Researcher: The target is an Mga helix-turn-helix domain-containing protein from Vibrionaceae, and the binder is a 91-residue minibinder.

Target sequence: MHPNNKQLKLILEHLFKREEQRQLVEAVLSNKVSSVYEAEKRFGISPNTGTRHIKKYESHIEYLKSIGLKL

Starting design: SRPLREARAKARRLLAMIDFLLRRIAAVVRINRALRRQFAASSSRRRRAEIQRQQAFYIRKAARLLRQEFKVEDQANETNDEIKRLEAALQ

Modelled complex:
């Protein structure tokens, strides 16, 4: 399951305070980069941190689904 | 430098705490999914009411864990900012 673009933007603004964090997650989810590592370099995110941002996004989506929200 | 080493060590501890909290949230998600399945399979009003009470408990638990994760994330962002300042000072 995946949110539409407007829903995605709102979810990312809720989850991440930093623009580069939101950009990293959006780029990975949209296949605009070939790897999380590439996204880390492109958006200035510390090494090995981008995967945690992706995990946070995925955990939040699964949490919302688990309480009945349809995405 | 010692300040930089200390800031990097703090960042590693905060990231480990984030990983731990995300694992705890995942456990609650699995419980909530099981409770939704049990609710769907139950025809007993008494059983359904009990399942709903359990769902409410785990929803509150997940909300607490999420708030904790957001606070740790804020601390991690602040620590990463400090690391960048310290690295620039060594330029």
């Amino acid at each position: 399951m995946h949110p539409n673009n407007k829903q995605l933007k709102l979810i990312l603004e809720h989850l991440f305070k930093r623009e580069e964090q939101r950009q990293l997650v959006e780029a990975v989810l949209s296949n605009k980069v070939s790897s999380v590592y590439e996204a880390e370099k492109r958006f200035g995110i510390s090494p090995n941190t981008g995967t945690r941002h992706i995990k946070k996004y995925e955990s939040h989506i699964e949490y919302l689904k688990s309480i009945g929200l349809k995405l | 430098s010692r300040p930089l080493r200390e800031a990097r060590a703090k960042a590693r501890r905060l990231l480990a705490m984030i990983d731990f909290l995300l694992r705890r949230i995942a456990a609650v998600v699995r419980i909530n999914r099981a409770l939704r399945r049990q609710f769907a399979a139950s025809s007993s009003r008494r059983r359904r009411a009990e399942i709903q009470r359990q769902q409410a408990f785990y929803i509150r638990k997940a909300a607490r864990l999420l708030r904790q994760e957001f606070k740790v994330e804020d601390q991690a962002n602040e620590t990463n900012d400090e690391i960048k300042r310290l690295e620039a000072a060594l330029q």

How does the binder sit?

Modeller: All structures and outcomes here come from computation, not from experiment. Binder helix 1 runs past target Arg52, Lys55, Lys56, Glu62, Tyr63 and Ser66. Helix 2 meets target Ile67, Tyr63 and Lys56, rests its Phe70 against target His14 and Leu15, and extends polar side chains to target Lys17, Arg18 and Gln21.

Researcher: Binder Glu73 only grazes target Gln21, His53 and Lys56. What is the predicted effect of E73K on binding?

Modeller: Decline, and a large one. No reliable binding arrangement emerges, perhaps because lysine puts positive charge beside target Lys56. The start remains the running best.

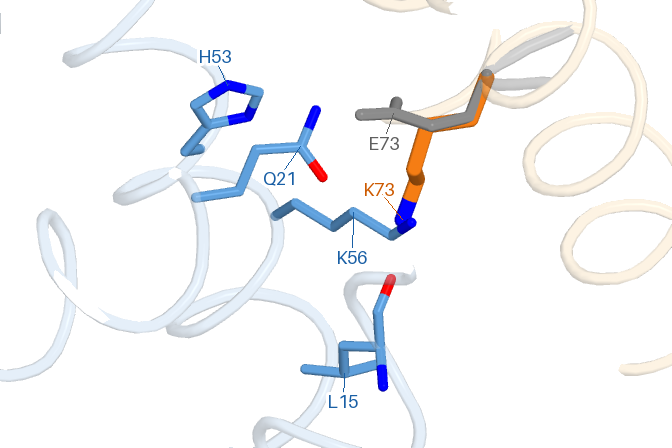
E73K overlaid on the earlier pose near target Leu15, Gln21, His53 and Lys56, with the old side chain gray, the new one orange and target residues blue. Here and below, any dashes link polar atoms that lie close in one sampled model; some don't hold up in repeat predictions, and the text doesn't count them.

Researcher: Binder Ala76 has no consistent target contact. If I introduce A76L, does predicted binding go down?

Modeller: Yes, it drops sharply, and the binder's placement becomes uncertain. The contacts don't explain why. Ala76 stays.

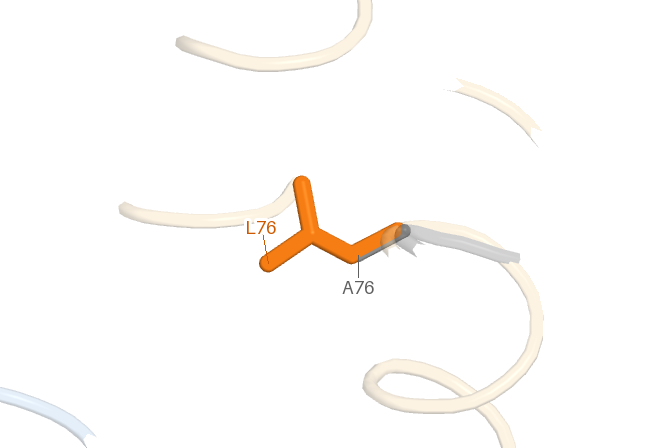
A76L, with no target residue close enough to draw.

Researcher: Binder Ile59 rests against target Ile67. Is binding predicted to be lost with I59V?

Modeller: No, it's preserved. Valine still reaches Ile67, so the extra methyl group seems dispensable. With no gain, the running best keeps isoleucine.

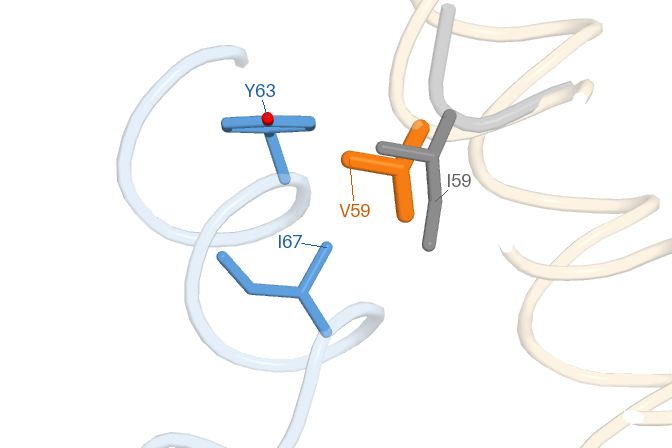
I59V beside target Tyr63 and Ile67.

Researcher: Binder Ala62 lies against target Tyr63. Should I expect A62G to leave binding intact, or change it?

Modeller: Expect a large change for the better. Glycine itself hardly meets Tyr63, but binder Ile59 gains a backbone hydrogen bond to that tyrosine. Target Ser66 also gains packing from binder Val29 and a hydrogen bond from binder Asn32. Glycine usually costs helix stability, but removing the methyl may let the surfaces settle closer. This becomes the running best.

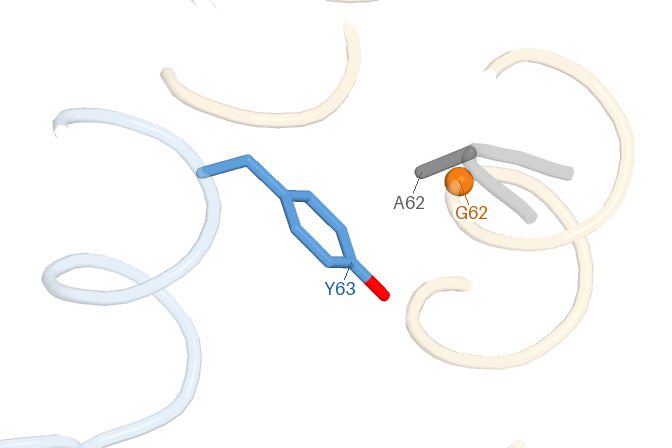
A62G beside target Tyr63.

Researcher: Binder Asn32 now packs and hydrogen-bonds with target Ser66, while binder Arg36 skims target Lys65 through Gly68. What verdict describes the prediction for N32H/R36I?

Modeller: Decline, a steep one, with no dependable complex. Losing the asparagine's hydrogen bond could matter, but either replacement might be responsible. Neither is kept.

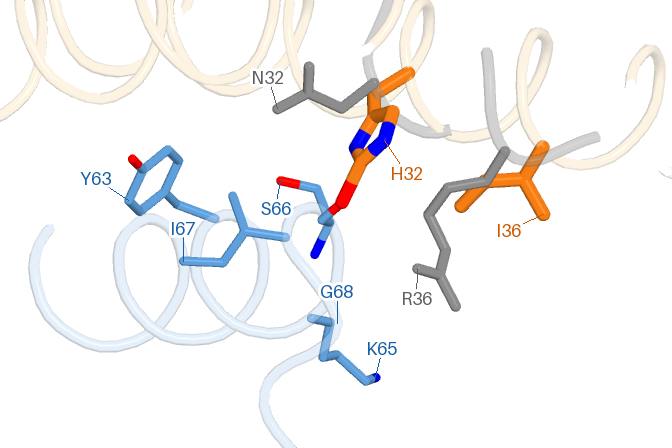
N32H/R36I near target Tyr63, Lys65, Ser66, Ile67 and Gly68.

Researcher: Binder Ile59 has its backbone bond to target Tyr63 and its contact with target Ile67. If I introduce I59K, does modelled binding go down?

Modeller: No, it holds steady. Both interactions survive, probably because lysine's hydrocarbon stem can stand in for isoleucine. The running best is unchanged.

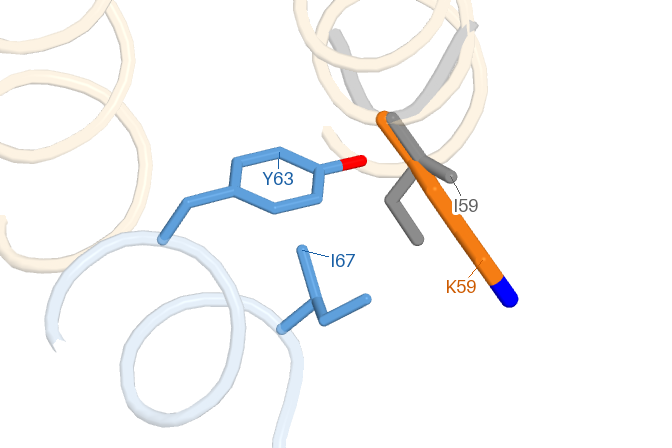
I59K beside target Tyr63 and Ile67.

Researcher: Binder Gly62 just brushes target Tyr63, as binder Glu73 does target His53 and Lys56. Is binding lost with G62F/E73W?

Modeller: Yes, predicted binding declines heavily, and the binder finds no convincing position. Phenylalanine may crowd Tyr63, and tryptophan removes an acid near Lys56, but this step can't separate the effects. Both are set aside.

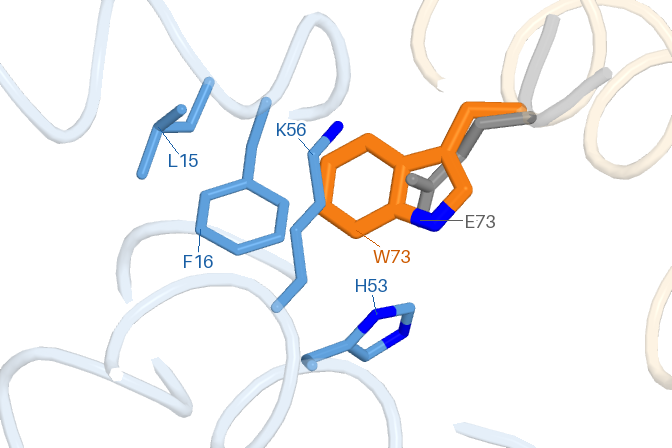
E73W overlaid on the earlier pose near target Leu15, Phe16, His53 and Lys56.

Researcher: Binder Leu66 leans on target Tyr63, and binder Glu69 lies along target Lys56, forming a salt bridge. Should I expect L66F/E69L to leave binding intact, or change it?

Modeller: Expect a change for the better. Phe66 contacts target His60 as well as Tyr63, and Leu69 still touches Lys56 without the salt bridge. The broader ring may cover this patch more fully, though neither replacement can be credited alone. Both join A62G in the running best.

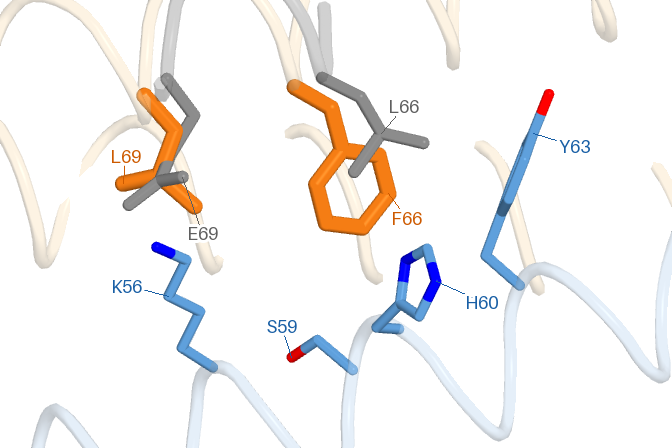
L66F/E69L among target Lys56, Ser59, His60 and Tyr63.

Researcher: Binder Arg33 forms a salt bridge with target Glu62. Describe the predicted binding consequence of R33N.

Modeller: None, essentially. Asparagine gives up the bridge and sits against target Ser66. Perhaps the bridge contributes little, or the new contact offsets it. Arg33 stays.

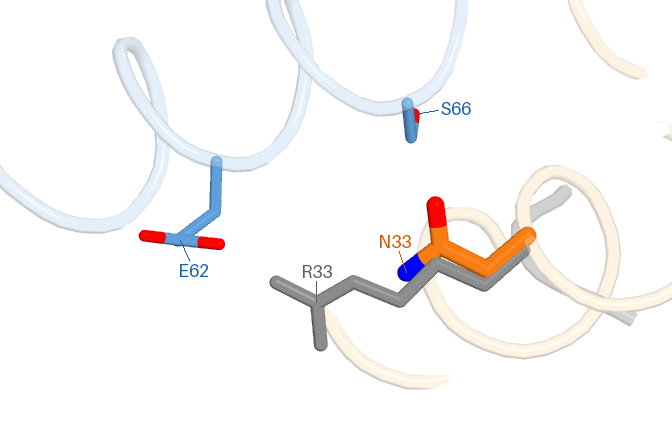
R33N near target Glu62 and Ser66.

Researcher: The binder's own Leu15 touches target Arg52, and its Asp81 pairs with target Arg18. If I introduce L15A/D81S, does computed binding go down?

Modeller: Yes, it drops a long way. Both shorter side chains scarcely reach their partners. Also gone are binder Asp19's salt bridge to target Arg52, binder Arg36's contact with target Ser66, and binder Asn77's with target Arg18. Lost packing, lost charge pairing or both could be the cause. Neither replacement is carried forward.

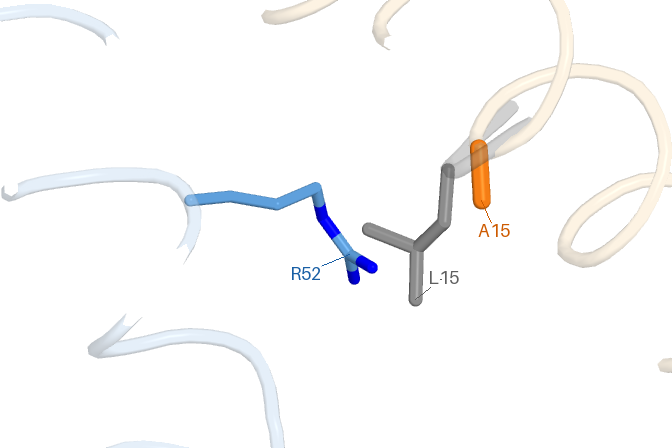
L15A beside target Arg52.

Researcher: In the running best, binder Glu73 now lies against target Lys56 and forms a salt bridge with it. Is binding lost with E73R?

Modeller: Yes, modelled binding falls steeply, leaving no trustworthy arrangement. As with lysine, a positive side chain is probably repelled by this basic patch. Glu73 stays.

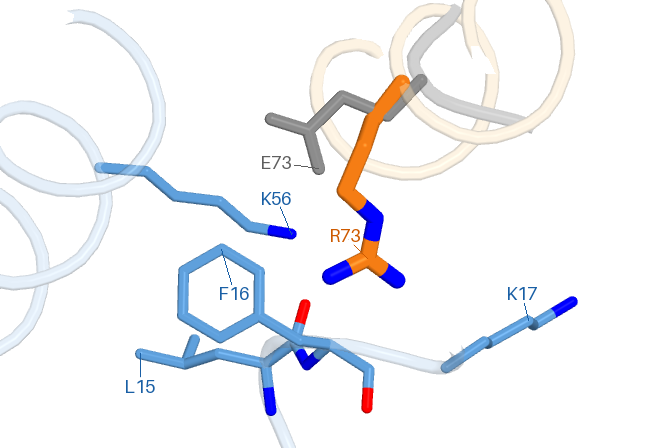
E73R overlaid on the earlier pose near target Leu15, Phe16, Lys17 and Lys56.

Researcher: Binder Leu22 nestles against target Lys55 and Lys56. Should I expect L22V to leave binding intact, or change it?

Modeller: Expect a change for the worse. Valine only grazes target Ser59. Binder Asp19 loses its bridge to target Arg52, and binder Arg36 and Leu69 lose their packing against target Ser66 and Lys56, respectively. Valine is likely too short to reach the lysines' hydrocarbon stems, so leucine is retained.

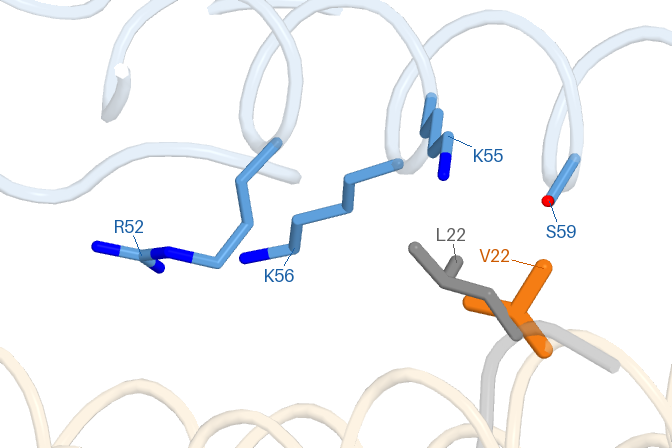
L22V near target Arg52, Lys55, Lys56 and Ser59.

Researcher: Binder Ile59 still engages target Tyr63 and Ile67. What effect is predicted for I59L?

Modeller: None to speak of. Leucine keeps both interactions, while binder Val28 picks up target Tyr63 and binder Arg36 slips off target Ser66. Given valine and lysine too, exact shape seems unimportant here. The running best keeps Ile59.

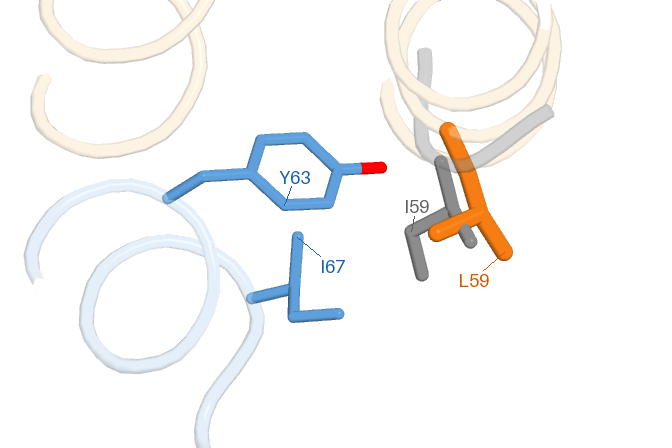
I59L beside target Tyr63 and Ile67.

Researcher: Binder Glu73 has its packing and salt bridge with target Lys56. If I shorten it with E73D, does predicted binding go down?

Modeller: No, it goes up. Aspartate keeps those interactions and also bridges to target Arg52, which gains a hydrogen bond from binder Asn77. Arg52 leaves binder Leu15 and Asp19, and binder Arg36 loses target Ser66. The shorter acid apparently places its charge where both basic residues can share it. E73D enters the running best.

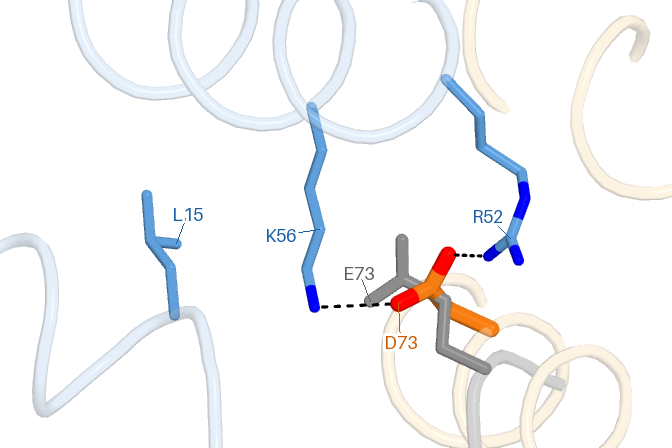
E73D near target Leu15, Arg52 and Lys56.

Researcher: Binder Asn80 makes only glancing contact with target Ser46, Thr49 and Arg52. Is binding lost with N80D?

Modeller: No, it's predicted to be preserved. Asp80 forms a salt bridge with Arg52, and binder Asn77 packs against target Arg18. Another acid may add little when binder Asp73 already pairs with Arg52. Asn80 stays.

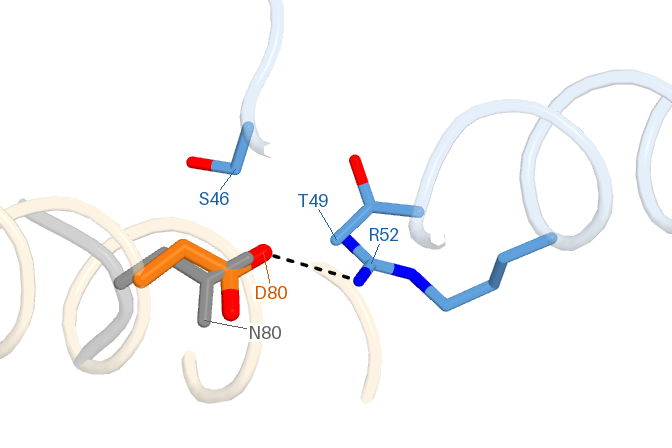
N80D near target Ser46, Thr49 and Arg52.

Researcher: Binder Asp73 bridges target Arg52 and Lys56. Should I expect D73Y to leave binding intact, or change it?

Modeller: Expect it to get much worse. The binder can no longer be placed with confidence, plausibly because a bulky, neutral ring can't make either salt bridge. Aspartate remains.

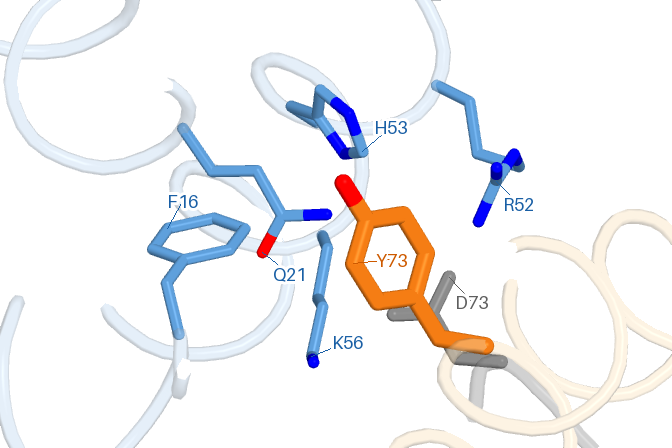
D73Y overlaid on the earlier pose near target Phe16, Gln21, Arg52, His53 and Lys56.

Researcher: Binder Val29 fits against target Glu62, Tyr63 and Ser66. Sum up the predicted effect of V29W.

Modeller: Decline. Tryptophan keeps those neighbours and adds target Ser59, so the contacts alone don't explain it. Its bulk may strain a close fit. Valine is kept.

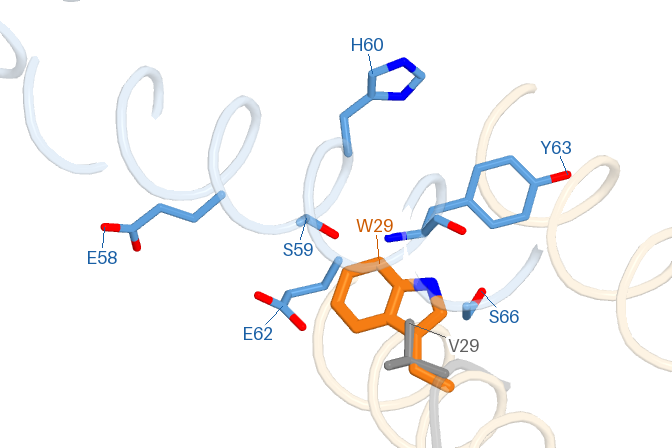
V29W among target Glu58, Ser59, His60, Glu62, Tyr63 and Ser66.

Researcher: Which design comes out best overall?

Modeller: The one carrying A62G/L66F/E69L/E73D. It is predicted to bind far better than the start, with a confidently modelled interface.

Final design: SRPLREARAKARRLLAMIDFLLRRIAAVVRINRALRRQFAASSSRRRRAEIQRQQAFYIRKGARLFRQLFKVDDQANETNDEIKRLEAALQ

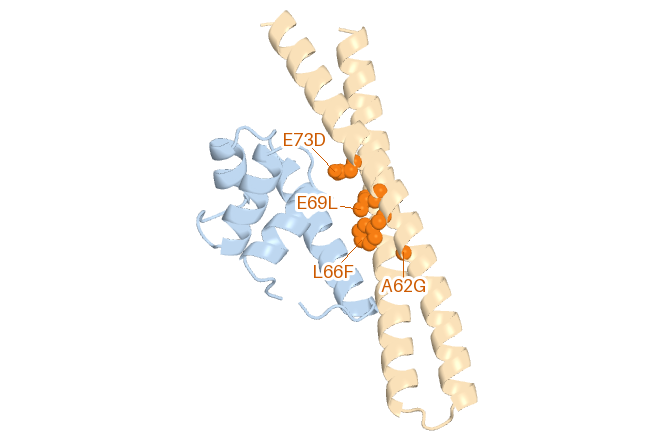
The whole final complex, with the target pale blue, the binder pale orange and side chains that differ from the start as orange spheres.

Researcher: What does this target want from a binder?

Modeller: The predictions favor an acid at binder position 73, preferably aspartate, facing target Arg52 and Lys56. Around target Tyr63 and Ser66 they favor a close fit, with glycine at binder position 62 and valine over tryptophan at 29. Binder Phe66 and Leu69 are favored as a pair, and Leu22 has the reach for target Lys55.

The modelled interface also uses binder Phe70 for packing, Asn32 and Asn77 for hydrogen bonds, and Asp74 and Asp81 opposite target Lys17 and Arg18, though none is varied alone. Binder positions 33, 59 and 80 tolerate the replacements tried, so an extra salt bridge need not help.

The predictions argue against positive charge or an aromatic ring at binder position 73, leucine at 76, valine at 22, and the pairs N32H/R36I and L15A/D81S. Above all, they favor well-placed negative charge at the target's basic patch and room for its Tyr63.